# Side-chain requirements for an antibody Fv against a FeoC domain protein

The target is a bacterial transcriptional regulator HTH-type FeoC domain-containing protein, possibly represented here by a single domain. Its binding site combines helical surfaces with neighbouring loops.

Target sequence: MLIAILSLFKERKTISLSDLSIHFKTDANAMQSMLNKLIDKDLIEHINFNCEGCSSGCKGCSFVNDKDIYKLKQHPV

Starting Fv: VH: QVQLQQSDAELVKPGASVKISCKASGYTFTSYSMHWVKQKPEQGLEWIGYIWPYNGDTKYNEKFKGKATLTADKSSSTAYMQLNSLTSEDSAVYFCKMGSSLYWGQGTTLTVSS VL: DIVMTQSQKFMSTSLGNRVSVTCKASQNIDLEYAWFQQKPGQSPKTLIYSFLTRASGVPDRFTGSGSGTDFTLTINNVQSEDLAEYFCQQDYSDPYTFGGGTKLEIK

The predicted pose of the binder on its target:
Amino acid sequence: MLIAILSLFKERKTISLSDLSIHFKTDANAMQSMLNKLIDKDLIEHINFNCEGCSSGCKGCSFVNDKDIYKLKQHPV
Amino acid sequence: QVQLQQSDAELVKPGASVKISCKASGYTFTSYSMHWVKQKPEQGLEWIGYIWPYNGDTKYNEKFKGKATLTADKSSSTAYMQLNSLTSEDSAVYFCKMGSSLYWGQGTTLTVSS
Amino acid sequence: DIVMTQSQKFMSTSLGNRVSVTCKASQNIDLEYAWFQQKPGQSPKTLIYSFLTRASGVPDRFTGSGSGTDFTLTINNVQSEDLAEYFCQQDYSDPYTFGGGTKLEIK
């Protein structure tokens, strides 16, 4: 499962928890547990999305209601 | 530059408790779990457990349940391991480790002696 | 529990040689393992971690290979500072178990 998740991240820049749950047909809690393993291995990172004033300045605000967004880690800590 | 600074060596009597600290810097403390590892001379390494600082979630090696208690203080970026009911078998070097395999603290030597 | 076995407890080599430290898992763990170096009197240092990733600041003469059950840490062009004990660890399934270690001596 972890290999499959990583392969999806190689295809996409950023992926939300909800998109991952739909794609793998896995509930959010189980998906979060697998994502935590990948974060702990320094393979992906959680993106802290803060779009205050989204109606006035944030382009692509489709992520405003989805705070659990992740991306492939480009450089080790 | 990631750094995990552990508390100083402890000399304690059997039956006592000790709390070892691990202060993290150089990364976002809440983004990774903190693992704890025991090393006895000539006996190798044992994984004790981890804590996720952002919510306090823990996982323990069954061998250490009731022996070790893991906590974290987000405001000070410090993880703690309390060891209870100490015996000579608890004499070891204890390490904190960032994430499953990333960075190690310098170690804290615990000596349990009457 | 997954047993990690390092069958060689001691190894001796000379400067400039290539040496291989081996580790075997009791079950398939894919690429979810790491290699650590522990020099005398020091804490462990991560050399290679999950998916054969070389840790920051580790020379490229350290390489990991193997997937599944049989893993190798290869040290090319051995230097005097490579005098250490080397451990494998799996991070596939808790409890996250360690190999027994391999002590490398350098002449």

All structures and outcomes below are predictions from a structural model, plausible but untested by experiment. Numbering is sequential along each chain. Binder residues are marked VH or VL, and unmarked residues belong to the target.

The helices present hydrophobic Leu2, Ile3, Leu6 and Ile39 alongside Asn36, Lys37, Asp40 and Lys41. The loops add Asp42, Leu43, Lys73 and the tail ending at Val77. In the starting design, which is the first running best, VH meets the aspartates and the tail, while VL covers the helical lysines and the hydrophobic patch around Ile3.

## 1. VH W52D + VL L52G + VL A55H

By the model's reckoning, this candidate is a weaker binder than the running best. It has no reliable pose. VH Trp52, in CDR-H2, rests against Asn36 and Asp40, so an aspartate plausibly sacrifices packing while bringing like charges together. Neither VL position makes a steady contact beforehand.

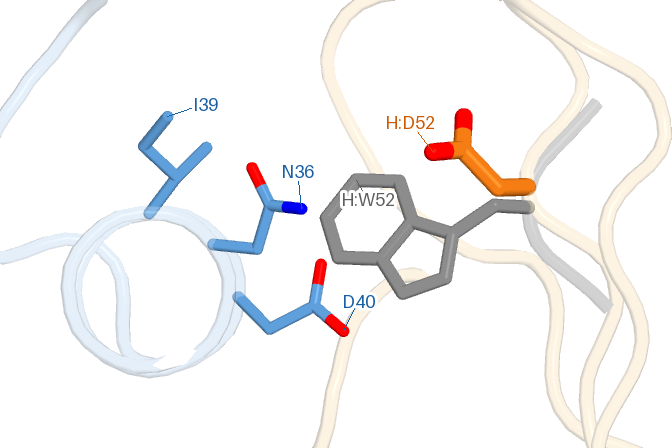
VH W52D beside Asn36, Ile39 and Asp40, with the old side chain gray, the new one orange and target residues blue. In every panel, a dashed line is a polar contact in that particular model; some don't hold up in repeat predictions, and the text doesn't count them.

## 2. VH Y32S + VL E32R + VL Y92I

Here the predicted call is that binding is down. No dependable pose emerges. VH Tyr32, in CDR-H1, lies against Ile39, Asp42 and Val77 and hydrogen-bonds to Asp42 and Lys73, a reach serine lacks. VL Glu32 forms salt bridges with Lys37 and Lys41, which arginine would probably repel. VL Tyr92 bonds to Lys37 through its backbone, making that replacement harder to interpret.

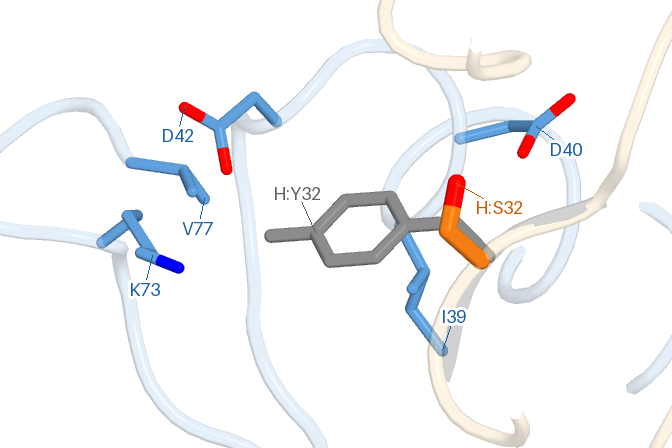
VH Y32S, overlaid on the earlier pose, near Ile39, Asp40, Asp42, Lys73 and Val77.

## 3. VH S31D + VL L31F + VL T53I

For this candidate, the modelled interface binds better. VL Phe31, in CDR-L1, reaches Ile3 where leucine had no steady contact, and VL Ile53 grazes Leu43. Added hydrophobic coverage may explain the gain, although VH Asp31 also makes a backbone hydrogen bond to Lys73. The pose shifts, bringing VH Val2 and VH Tyr27 onto Pro76, while VH Tyr32 trades its original hydrogen bonds for ones to Gln74 and His75. All three replacements are carried forward.

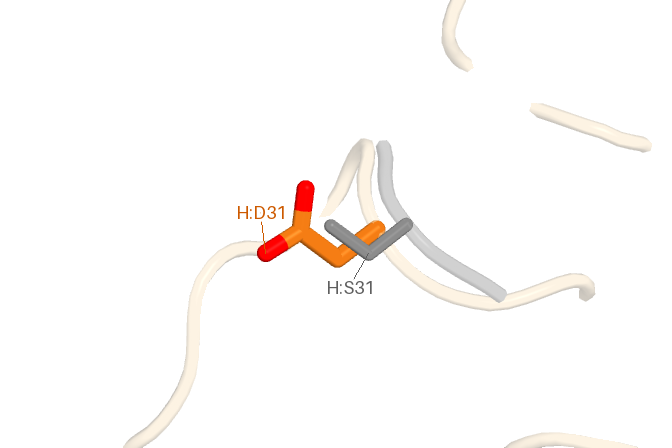
VH S31D, with the old binder overlaid on the new pose and no target residue close enough to draw.

## 4. VH D31V + VH Y32R + VH S100K

The model rates this candidate a far weaker binder than the running best. It cannot be placed with confidence. The replacements remove the VH Tyr32 ring from Asp42, Lys73 and His75 and alter backbone bonding positions at VH Asp31 and, in CDR-H3, VH Ser100. Positive charges might seem suited to the target's aspartates, but these long side chains may crowd the site or approach its lysines.

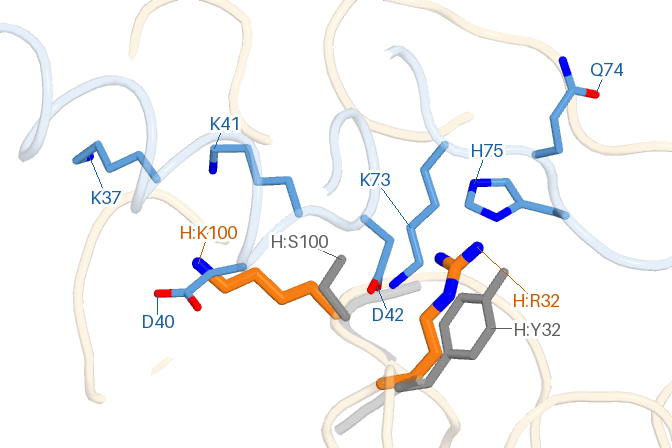
VH Y32R + VH S100K, overlaid on the earlier pose, near Asp40, Lys41, Asp42, Lys73 and His75.

## 5. VH Y27K + VL F31Y + VL S50I + VL F51M

The computed verdict is that binding is sharply down. In CDR-L2, VL Phe51 covers Leu2, Ile3, Leu6, Lys41 and Leu43, whereas methionine keeps only Ile3 in a shifted pose. VH Lys27 also loses the tyrosine's contact with Pro76. VL Tyr31 still meets Ile3 and VL Ile50 gains packing against Leu2 and Lys41, but this apparently cannot make up for the lost aromatic coverage.

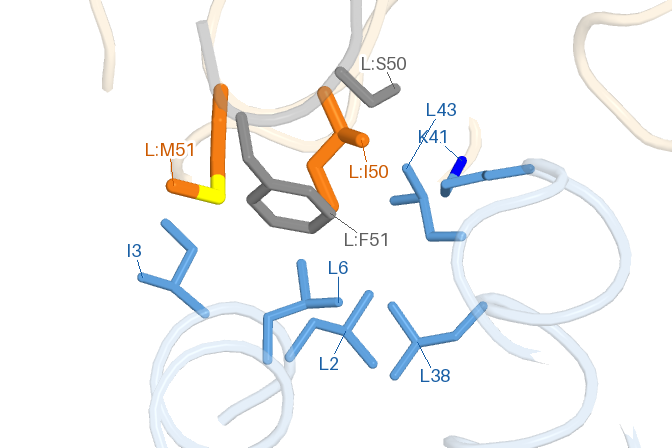
VL F51M + VL S50I beside Leu2, Ile3, Leu6, Lys41 and Leu43.

## 6. VH Y32H + VH W52Y + VL I29V + VL L52N

This candidate's interface is predicted to bind much worse. The Fv adopts a different pose, in which VH His32 rests on Ile39 instead of engaging Asp42 and the stretch from Lys73 to His75. VH Tyr52 packs against and hydrogen-bonds to Asn36, but seemingly does not compensate. The VL positions make no steady contact before or after.

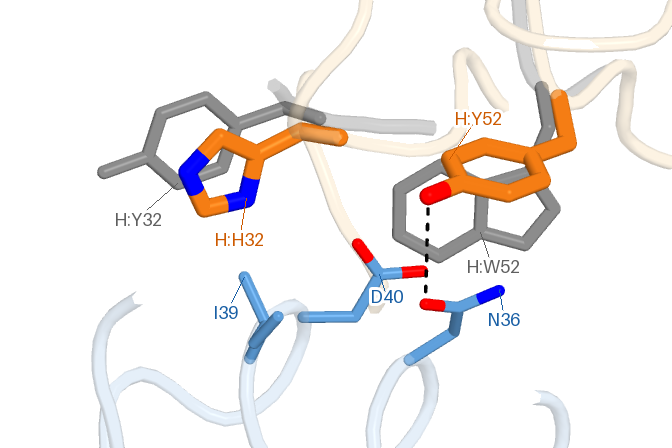
VH Y32H + VH W52Y near Asn36, Ile39 and Asp40, with the old binder overlaid on the new pose.

## 7. VH Y32H + VH D57N + VL F31G

By the model's estimate, this candidate binds more weakly than the running best. VH His32 touches Asp42 and bonds to the Ile39 backbone but loses the tail, and VL Gly31 has no side chain to offer Ile3. VH Asn57 makes no steady contact. The shifted pose lets VH Ser33 and VH His35 bond to Asp40, apparently too little to offset the losses.

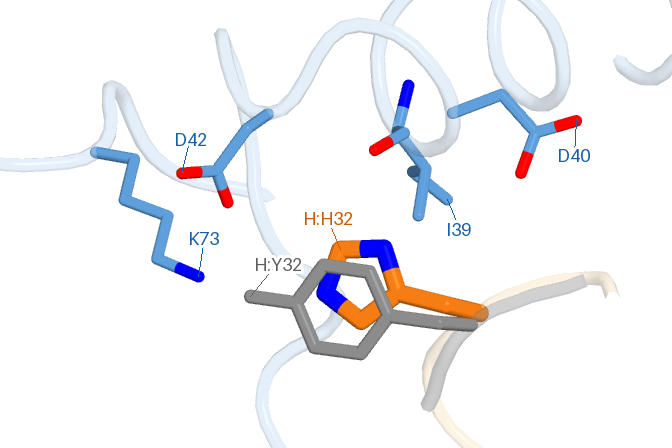
VH Y32H near Ile39, Asp40, Asp42 and Lys73, with the old binder overlaid on the new pose.

## 8. VH Y103V + VL Y49S + VL D91N + VL Y92F

The prediction here is a steep fall in binding. No convincing pose is found. VL Asp91, in CDR-L3, forms a salt bridge with Lys41 that neutral asparagine cannot reproduce, and valine cannot supply the side-chain hydrogen bond from VH Tyr103 to the Pro76 backbone. Either loss could matter. VL Tyr49 only brushes the target, and phenylalanine could in principle preserve the VL Tyr92 backbone bond to Lys37.

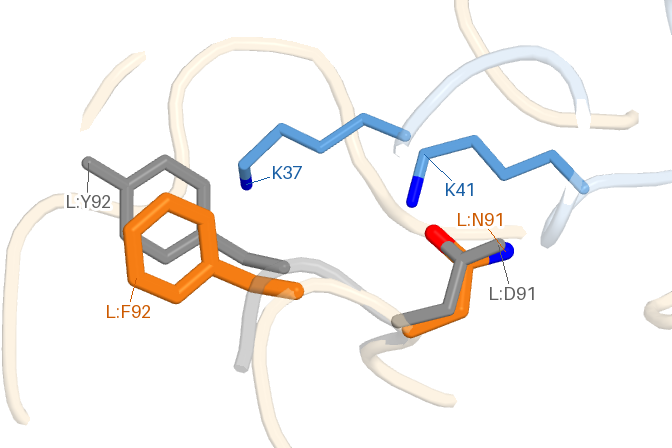
VL D91N + VL Y92F beside Lys37 and Lys41.

## 9. VH Y32H + VH L102E + VL Y92S

For this candidate, the computed interface binds far worse. The pose is again unresolved. VH Leu102, in CDR-H3, lies against Asp42 and His75, so glutamate would put a negative charge beside another. Shortening VH Tyr32 probably adds to the cost, while the effect of VL Ser92 near Lys37 cannot be separated out.

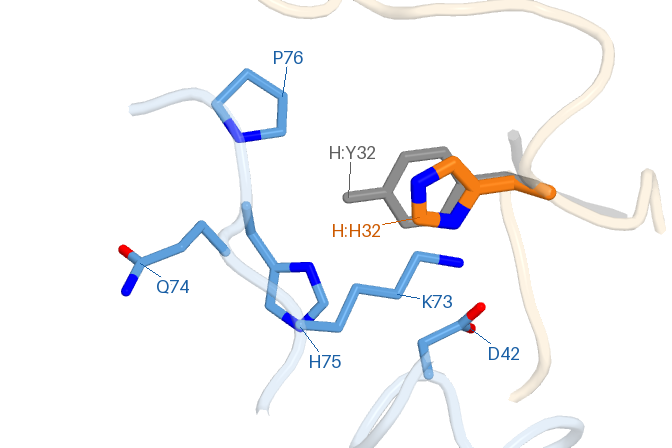
VH Y32H, overlaid on the earlier pose, near Asp42, Lys73, Gln74, His75 and Pro76.

## 10. VH S33A + VH Y54G + VL A55H

By the model's reckoning, this candidate is a stronger binder than the running best. VH Ala33, in CDR-H1, makes a backbone hydrogen bond to Asp40, where the running best's serine has no steady contact. As the pose shifts, VH Tyr32 regains Ile39 and its bonds to Asp42 and Lys73, while VH Val2 and VH Tyr27 leave Pro76 and VH Asp31 releases Lys73.

VH Gly54 and VL His55 make no steady contact, so the gain may reflect better seating of the loops. All three replacements are retained, including VL A55H, which also appeared in the weaker first candidate.

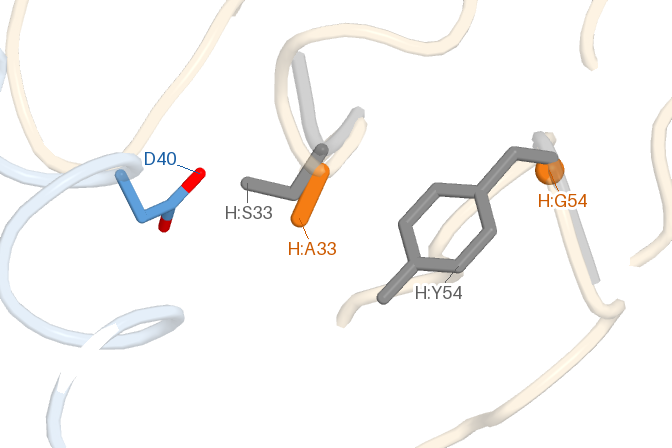
VH S33A + VH Y54G with Asp40, the old binder overlaid on the new pose.

## 11. VH D31S + VH A33S + VH W52Y + VH G54Y

Here the modelled call is that binding is down. VH Trp52 spans Asn36, Ile39 and Asp40, but the smaller tyrosine reaches only Asn36. VH Ser33 adds a side-chain bond to Asp40, yet VH Ser100 loses some of its bonding to that residue and VH Tyr32 stops packing against Asp42. The overall fit seems to outweigh the added bond. Contacts at VH positions 31 and 54 are unchanged.

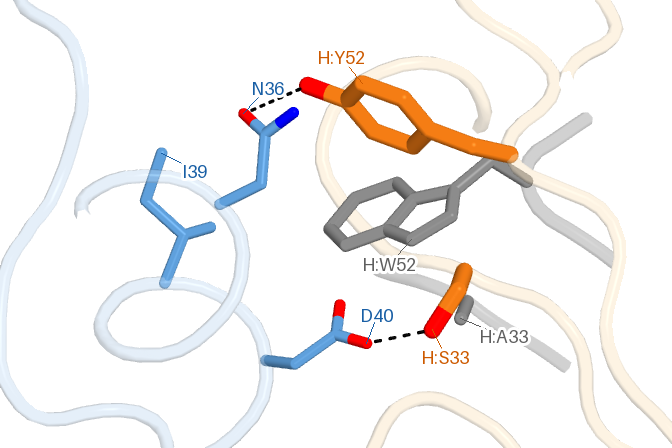
VH W52Y + VH A33S beside Asn36, Ile39 and Asp40.

## 12. VH D31S + VH M98L + VL L52Q + VL D94V

This candidate's interface is expected to bind better. VH Ser31 skims Ile39 just as aspartate does, and the other replaced positions have no steady contact before or after. Elsewhere, VH Val2 and VH Tyr27 settle against Val77, while VL Asp30 leaves Ile3. An indirect adjustment is possible, but the contacts do not explain which replacement helps. All four are carried forward.

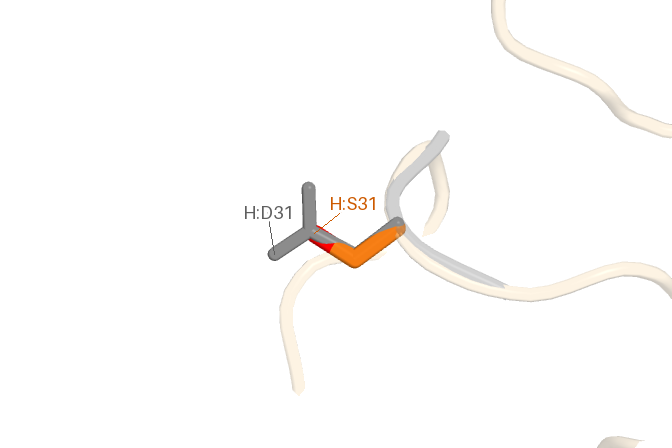
VH D31S, with no target residue close enough to draw.

## 13. VH Y32Q + VH Y103N + VL F51W

In the model, this candidate is a much weaker binder than the running best. VH Gln32 only grazes Ile39 and Asp40, and VH Asn103 loses the tyrosine's packing and hydrogen bond at Val77. VL Trp51 preserves contact with Ile3, Leu6 and Leu43, so the lost VH tyrosines are the likelier cause. VL gains contacts with His75, but VH Val2 and VH Tyr27 leave Val77.

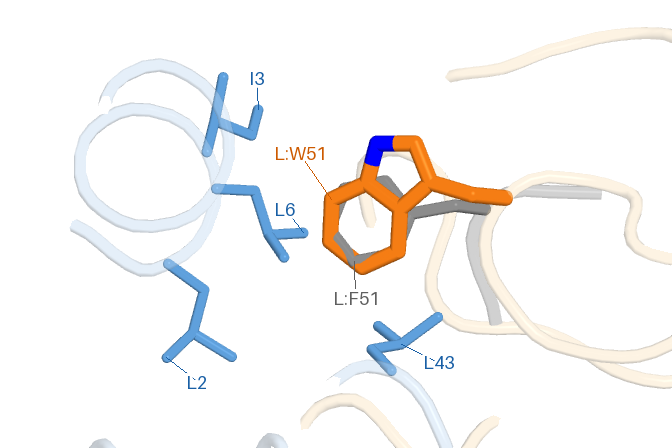
VL F51W against Leu2, Ile3, Leu6 and Leu43.

## 14. VH Y27N + VH G99N + VL F51W

The forecast is that binding is far lower. VH Asn99, in CDR-H3, hydrogen-bonds to Asp40 where glycine merely brushes it. However, VH Asn27 loses Val77, as do VH Val2 and VH Tyr32, suggesting that the added side chain or the missing ring unsettles the tail. VL Trp51 again keeps its hydrophobic contacts, although its presence in two much weaker candidates leaves it in doubt.

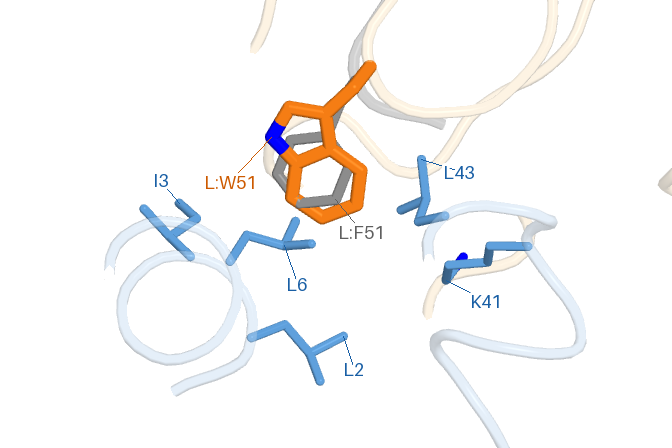
VL F51W beside Leu2, Ile3, Leu6, Lys41 and Leu43.

## 15. VH Y32G + VH S100D + VL Y49I + VL S56N

For this candidate, the predicted interface binds far worse. VH Gly32 gives up all the tyrosine's contacts. VH Asp100 keeps the backbone-to-backbone bond with Asp40 but loses serine's other bonds and brings a like charge close, which is probably unfavourable. VL Ile49 remains a glancing contact, and VL Asn56 packing against Pro76 appears to offer little compensation.

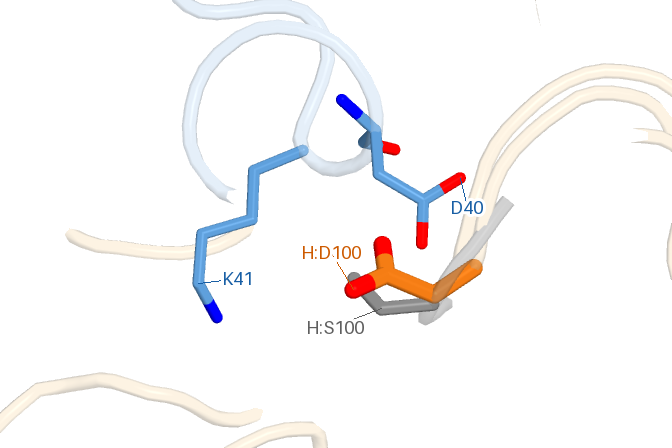
VH S100D beside Asp40 and Lys41.

## 16. VH Y32N + VH A33R + VL F51Y + VL D91P

The model's call is that binding is greatly reduced. No stable placement is identified. VH Asn32 lacks the tyrosine's reach, and VH Arg33 may be too bulky where alanine's backbone approaches Asp40. VL Pro91 removes the charge paired with Lys41 and constrains the backbone that bonds to it. VL Tyr51 adds a hydroxyl at a hydrophobic patch.

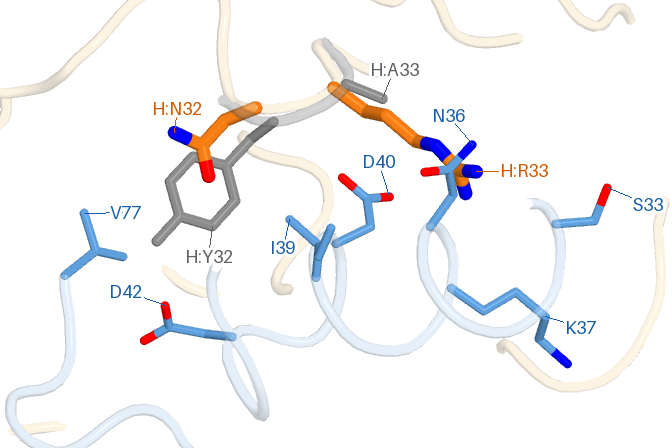
VH Y32N + VH A33R, overlaid on the earlier pose, near the target's Asn36, Ile39, Asp40, Asp42 and Val77.

## The resulting design and the target's preferences

Candidate 12 is the overall best, with a confidently modelled interface and far better predicted binding than the start. It carries VH S33A + VH Y54G + VH M98L and VL L31F + VL L52Q + VL T53I + VL A55H + VL D94V.

Final Fv: VH: QVQLQQSDAELVKPGASVKISCKASGYTFTSYAMHWVKQKPEQGLEWIGYIWPGNGDTKYNEKFKGKATLTADKSSSTAYMQLNSLTSEDSAVYFCKLGSSLYWGQGTTLTVSS VL: DIVMTQSQKFMSTSLGNRVSVTCKASQNIDFEYAWFQQKPGQSPKTLIYSFQIRHSGVPDRFTGSGSGTDFTLTINNVQSEDLAEYFCQQDYSVPYTFGGGTKLEIK

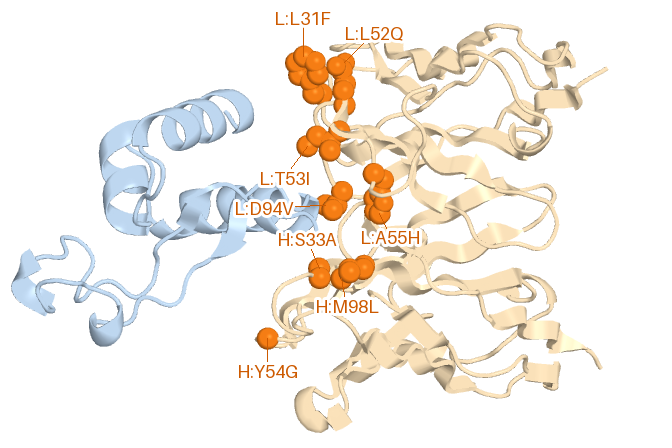
The final complex, with the target pale blue, the binder pale orange and side chains that differ from the start as orange spheres.

Because replacements always come in groups, preferences at single positions are inferences. On VH, the predictions favor tyrosine at position 32, bridging Ile39, Asp42, Lys73 and Val77; every candidate replacing it fares worse. Around Asp40 they favor compact VH Ala33, VH Gly99 and VH Ser100, with VH His35 supplying a hydrogen bond and VH Trp52 a broad ring. VH Leu102 lies against Asp42, while VH Val2, VH Tyr27 and VH Tyr103 gather around Val77.

On VL, they favor phenylalanines at positions 31 and 51 over the patch formed by Ile3, Leu6 and Leu43. Acidic VL Glu32 and VL Asp91 suit the helical lysines, supported by VL Ser50 at Lys41 and the VL Tyr92 backbone at Lys37.

The predictions argue against placing acids beside Asp40 or Asp42, removing the acids facing the lysines, crowding the close backbone contacts, or giving up aromatic packing for an extra hydrogen bond.